Engineer: The target is a bacterial C4-type zinc ribbon domain-containing protein, with this sequence: MKGKMNPQVTILLKLHKLEKNGNGVGKVKDFRSLEKHLDPTLLKRYQKLKERKGTAVAVLENGVCSGCQMVYPDSHEMLRYKNFIRTCEYCGRLLVVTERASKTSVA

The starting nanobody, numbered sequentially along its chain, is: QVQLQESGGGLVQAGGSLRLSCKASGITVSDNVMTWYRQAPGKERELVALITPPGYTITVDSVKGRFTISRDNVQNTVYLEMNNLKPEDTAVYYCNALDPSLQEEYWGQGTQVTVSS

Analyst: All the structures and binding outcomes here are computed predictions, not experimental measurements.

Engineer: The first candidate changes P to F at position 100, in the binder's CDR3. What happens?

Analyst: The proline rests against the target's M5. With phenylalanine, the candidate ranks far worse, and the calculation cannot place it reliably on the target. A large, rigid ring may be too much for the space beside that methionine. The starting design remains the template, the best design so far and the basis for each mutation.

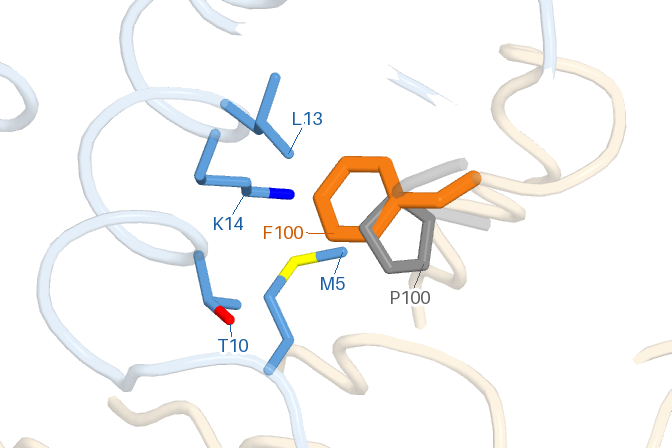
P to F at position 100, laid onto the earlier pose near target M5, T10, L13 and K14, with the old side chain gray, the new one orange and target residues blue. In every panel, a dashed line is a polar contact in that particular model; only those that persist from model to model count as bonds in the text.

Engineer: What about V to L at position 33, in CDR1?

Analyst: The valine touches the target's T10. Leucine ranks worse, with no dependable binding geometry. Both are hydrophobic, so the extra length or different branching probably suits this spot less well. Valine stays.

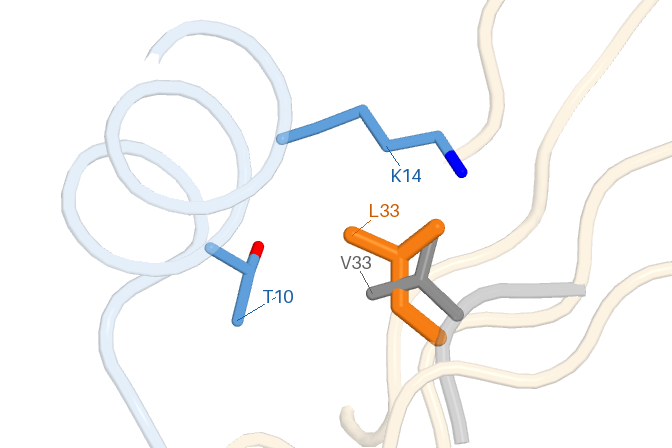
V to L at position 33, with target T10 and K14.

Engineer: In CDR3, the binder's L102 lies against the target's R100. How does L to R at position 102 fare?

Analyst: It is strongly disfavored by the calculation, and its placement is uncertain. One possible reason is that it brings a positive charge up to the target's arginine, where leucine offered a neutral surface. The template is unchanged.

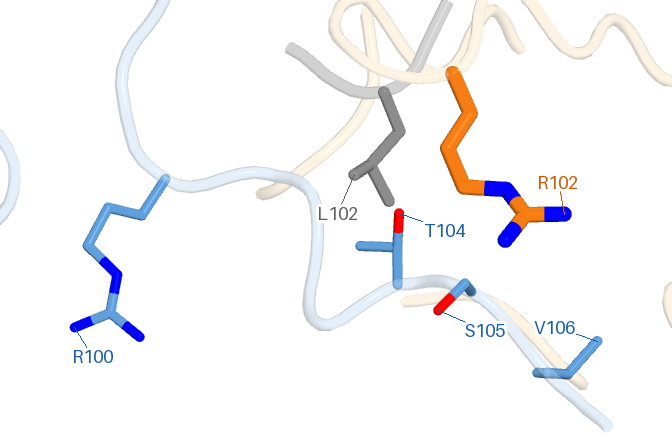
L to R at position 102, with target R100, T104, S105 and V106.

Engineer: And P to K at position 53, in CDR2?

Analyst: That proline only grazes the target's T10. The lysine candidate underperforms badly in silico and has no trustworthy docked arrangement. So light a contact hardly explains this. Proline may hold the loop in shape, or lysine may be unwelcome on a target already rich in positive charge. We keep proline.

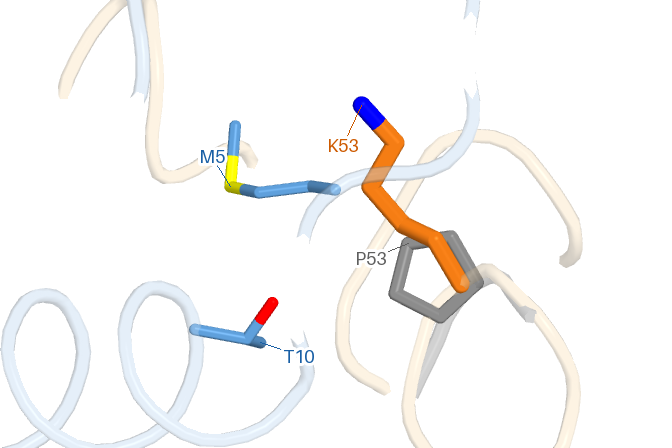
P to K at position 53, overlaid on the earlier pose, with target M5 and T10.

Engineer: Further along CDR2, what does Y to R at position 56 do?

Analyst: The tyrosine leans on the target's P7 and forms a hydrogen bond with its H37. Arginine ranks far worse, leaving the complex poorly defined. It can donate hydrogen bonds, but its flexible, charged chain is probably a poor substitute for an aromatic face against proline. Tyrosine stays.

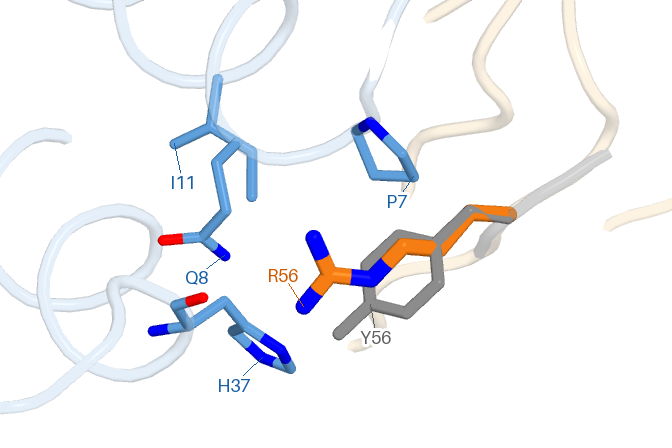
Y to R at position 56, superimposed on the earlier pose, with target P7, Q8, I11 and H37.

Engineer: Suppose the size stays the same, with L to I at position 98 in CDR3?

Analyst: The leucine lies along the target's K14 and K17, whose side chains have hydrocarbon stems. Isoleucine is heavily disfavored, and no reliable pose emerges. It branches closer to the backbone, which could spoil the fit against those lysines or alter the loop. The mutation is dropped.

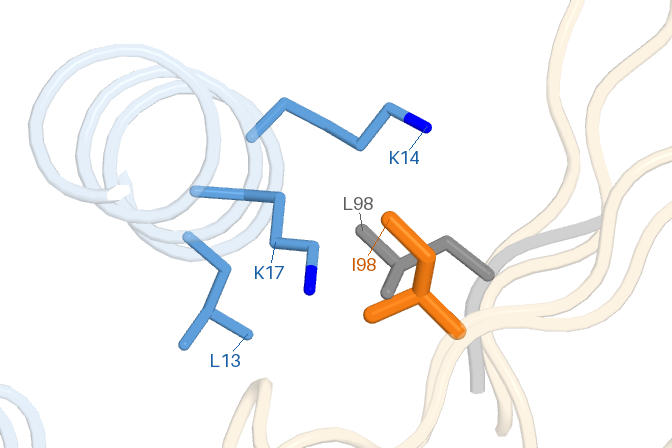
L to I at position 98, with target L13, K14 and K17.

Engineer: The binder's T52, in CDR2, contacts the target's T10. What comes of T to S at position 52?

Analyst: It ranks about the same. Serine still touches T10. Elsewhere, the binder's V33 gains contact with target K14 and its Q103 forms a hydrogen bond to target H16, while its Y56 loses the hydrogen bond to target H37. Either threonine's methyl group matters little or these shifts offset one another. The template retains threonine.

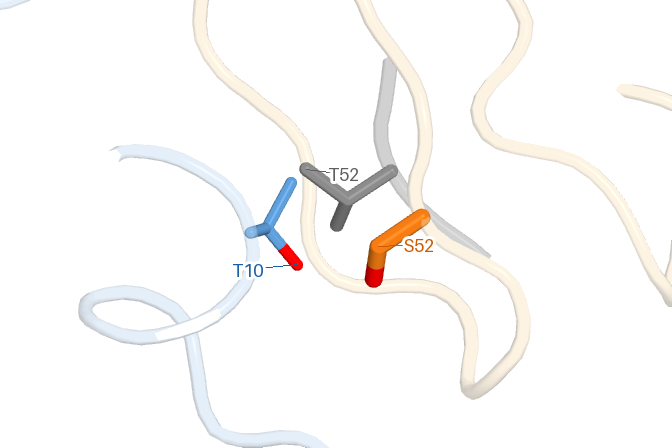
T to S at position 52, with target T10.

Engineer: How about L to I at position 50, also in CDR2?

Analyst: This leucine just brushes the target's K14 and L34. The candidate ranks far worse, and where it would sit is unclear. Those faint contacts don't account for the result. Leucine's shape might instead support neighboring binder residues. It stays in the template.

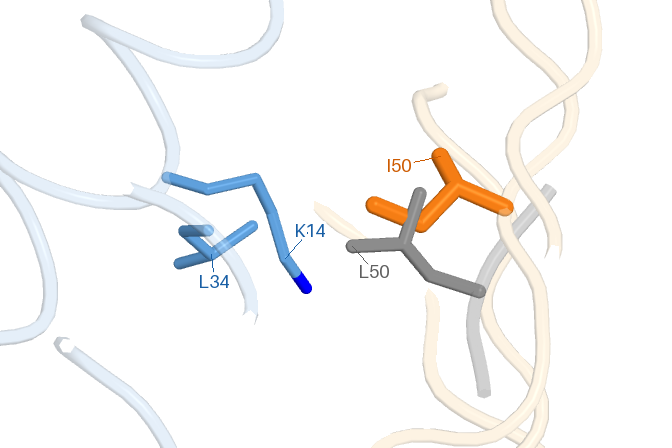
L to I at position 50, with target K14 and L34.

Engineer: Next is Y to N at position 56, replacing the tyrosine that meets the target's P7 and H37.

Analyst: Asparagine underperforms by a wide margin in silico, without a convincing placement. It is neutral, so arginine's charge is unlikely to be the whole story at this position. A short amide probably lacks the reach and surface of tyrosine, which we keep.

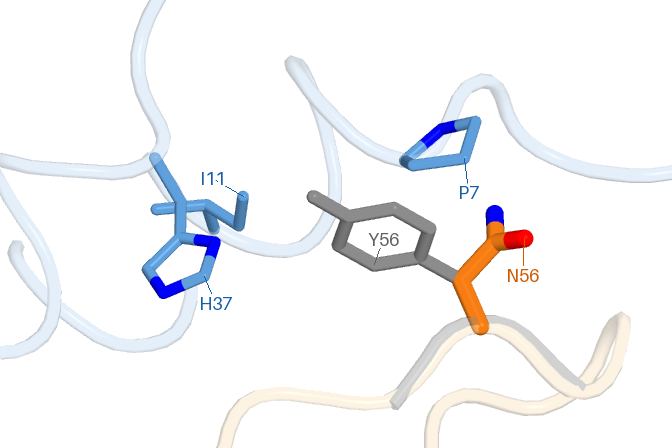
Y to N at position 56, laid onto the earlier pose, with target P7, I11 and H37.

Engineer: What does the calculation make of L to W at position 102, where leucine meets the target's R100?

Analyst: It strongly disfavors the mutation and settles on no dependable complex. Tryptophan is uncharged, so repulsion cannot explain both substitutions here. Arginine and tryptophan are each larger than leucine, which suggests limited room or a disturbed CDR3 conformation. Leucine remains.

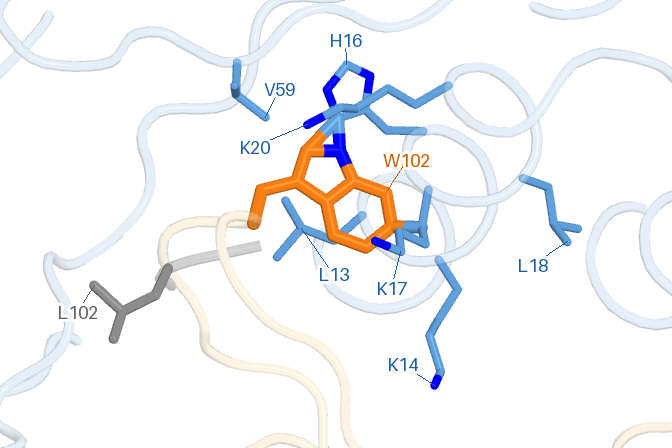
L to W at position 102, with target L13, K14, H16, K17, L18, K20 and V59.

Engineer: And Y to H at position 56, putting a different ring by the target's P7 and H37?

Analyst: Histidine also ranks far worse, with an uncertain binding mode. A smaller, more polar ring is apparently not enough. All three replacements can form hydrogen bonds, and the serine candidate at position 52 loses tyrosine's hydrogen bond at no evident cost. I infer that tyrosine's broad ring matters more than that bond, and the template keeps it.

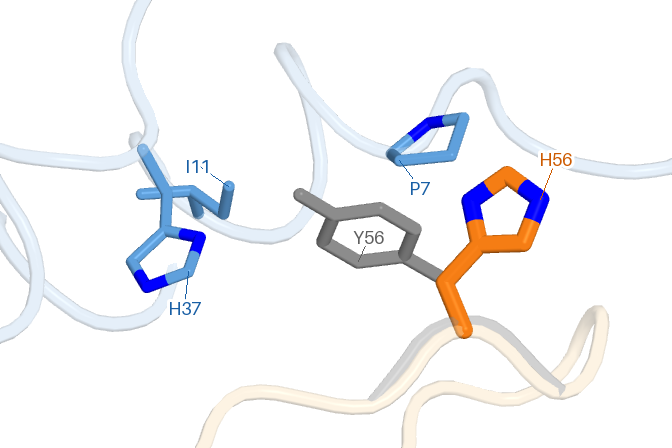
Y to H at position 56, overlaid on the earlier pose, with target P7, I11 and H37.

Engineer: What about L to N at position 50, the site lightly touching the target's K14 and L34?

Analyst: The candidate underperforms severely in silico and cannot be positioned with confidence. Asparagine roughly keeps leucine's branching but is polar, while isoleucine keeps the hydrophobicity but moves the branch. The site may need both properties, though the contacts don't establish why. The template stands.

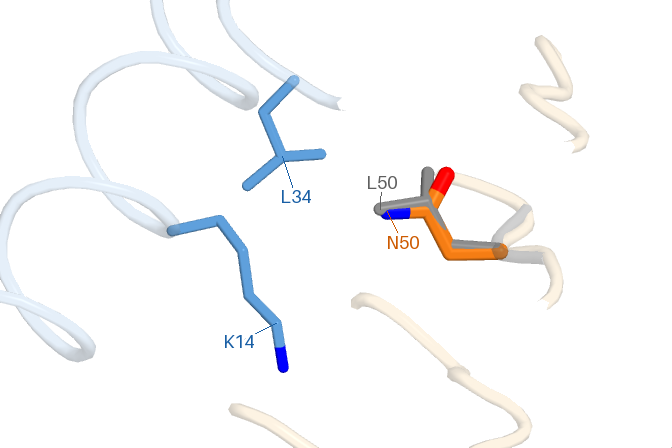
L to N at position 50, with target K14 and L34.

Engineer: How does I to S at position 58 do, in CDR2?

Analyst: The isoleucine nestles against the target's I11 and H37. Serine ranks far worse, and the predicted complex is unreliable. A small polar side chain would probably leave that patch uncovered and give up the hydrophobic contact with I11. We keep isoleucine.

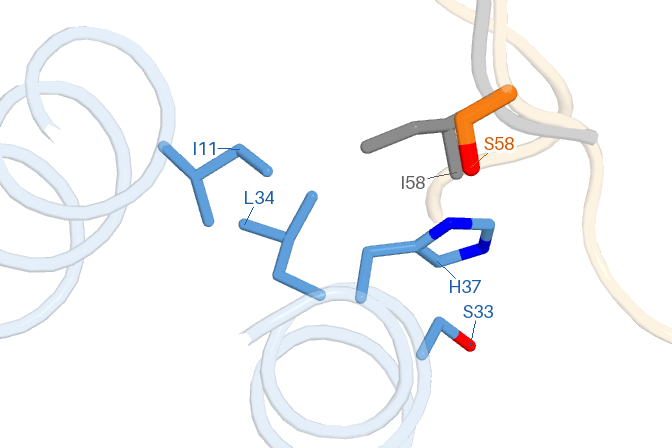
I to S at position 58, with target I11, S33, L34 and H37.

Engineer: In CDR3, the binder's S101 touches the target's E99 and makes a backbone hydrogen bond to its T98. What happens with S to D at position 101?

Analyst: Aspartate is favored by the calculation. It keeps the bond to T98, forms a salt bridge with the target's K2, and adds a hydrogen bond to the backbone of E99. It sits against all of these and the target's R100. In CDR2, the binder's P53 also settles against target T10, and its Y56 against target H37. The likely reason for the gain is that a short acidic side chain complements the nearby positive charges. This candidate becomes the template.

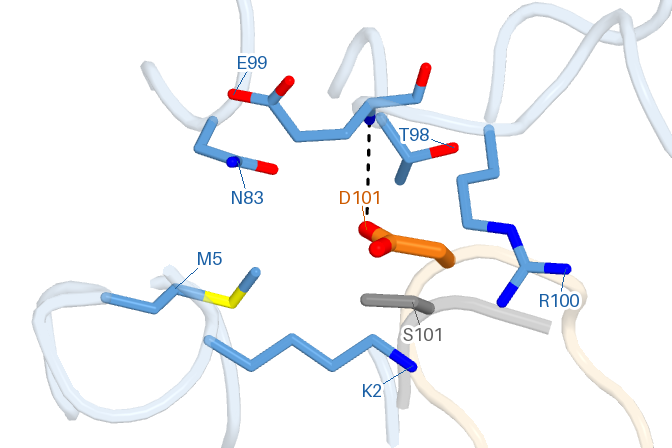
S to D at position 101, with target K2, M5, N83, T98, E99 and R100.

Engineer: From that template, what about D to P at position 101?

Analyst: The aspartate holds the salt bridge to the target's K2 and the contacts with T98, E99 and R100. Proline is sharply disfavored, with no credible pose. It removes the charge, but serine is uncharged too and is still predicted to dock. Proline's restricted backbone and missing amide hydrogen probably add to the damage. Aspartate is carried forward.

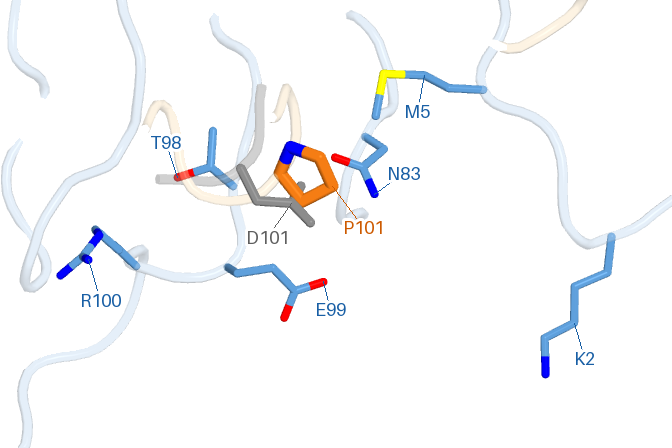
D to P at position 101, with target K2, M5, N83, T98, E99 and R100.

Engineer: And P to L at position 100? In this template, the proline touches the target's K2, M5 and L13.

Analyst: Leucine outperforms the template in silico. It touches the same target residues, while some contacts disappear elsewhere: binder L50 with target L34, binder L102 with target R100, and the backbone hydrogen bond from binder D101 to target T98. The contacts alone therefore don't explain the gain. Leucine may fit the hydrophobic M5 and L13 more snugly than proline, without phenylalanine's rigid bulk, although phenylalanine was assessed before D101 was present. The mutation is kept.

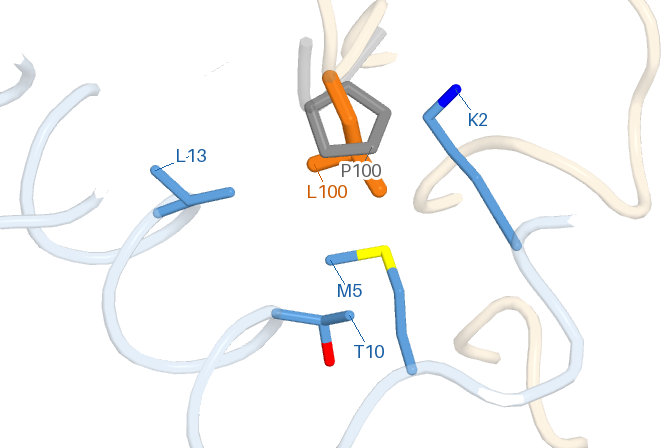
P to L at position 100, with target K2, M5, T10 and L13.

Engineer: Which design is best overall?

Analyst: The one combining S to D at position 101 with P to L at position 100. It ranks far better than the start, and its predicted interface is moderately confident. Its sequence is: QVQLQESGGGLVQAGGSLRLSCKASGITVSDNVMTWYRQAPGKERELVALITPPGYTITVDSVKGRFTISRDNVQNTVYLEMNNLKPEDTAVYYCNALDLDLQEEYWGQGTQVTVSS

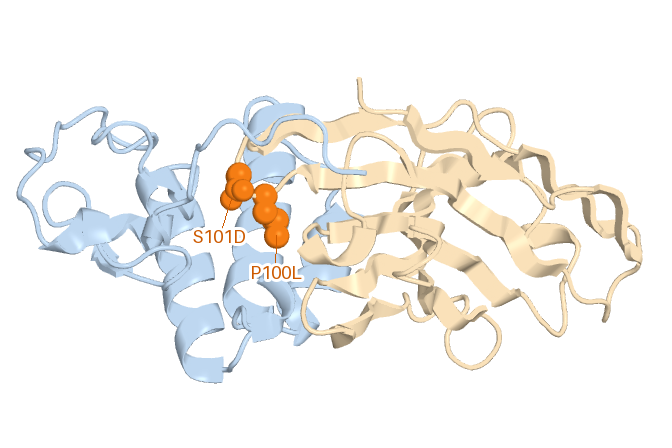
The final complex, with the target pale blue, the binder pale orange and the side chains that differ from the start as orange spheres.

Engineer: So what does this target want from a binder?

Analyst: The predictions favor polar and acidic partners for its lysines. In the final model, target K14 forms hydrogen bonds with binder T35, Y37 and N96, and a salt bridge with E105. Binder E46, D61 and D101 pair with target K29, K36 and K2, respectively. Among these binder positions only 101 is varied, so the others' importance is inferred from the structure.

The calculation also favors closely fitted nonpolar surfaces: binder Y56 and I58 over the patch formed by target P7, I11 and H37, binder L98 along target K14 and K17, and binder L100 against target M5 and L13. It prefers keeping the binder's V33, L50, P53 and L102 despite their sparse contacts, while position 52 accepts threonine or serine.

On these predictions, avoid added positive charge at 53, 56 or 102, bulky aromatics at 100 or 102, proline at 101, and smaller polar residues at 50, 56 or 58. Even exchanging leucine for isoleucine is strongly disfavored at 50 and 98, so shape appears to count alongside hydrophobicity.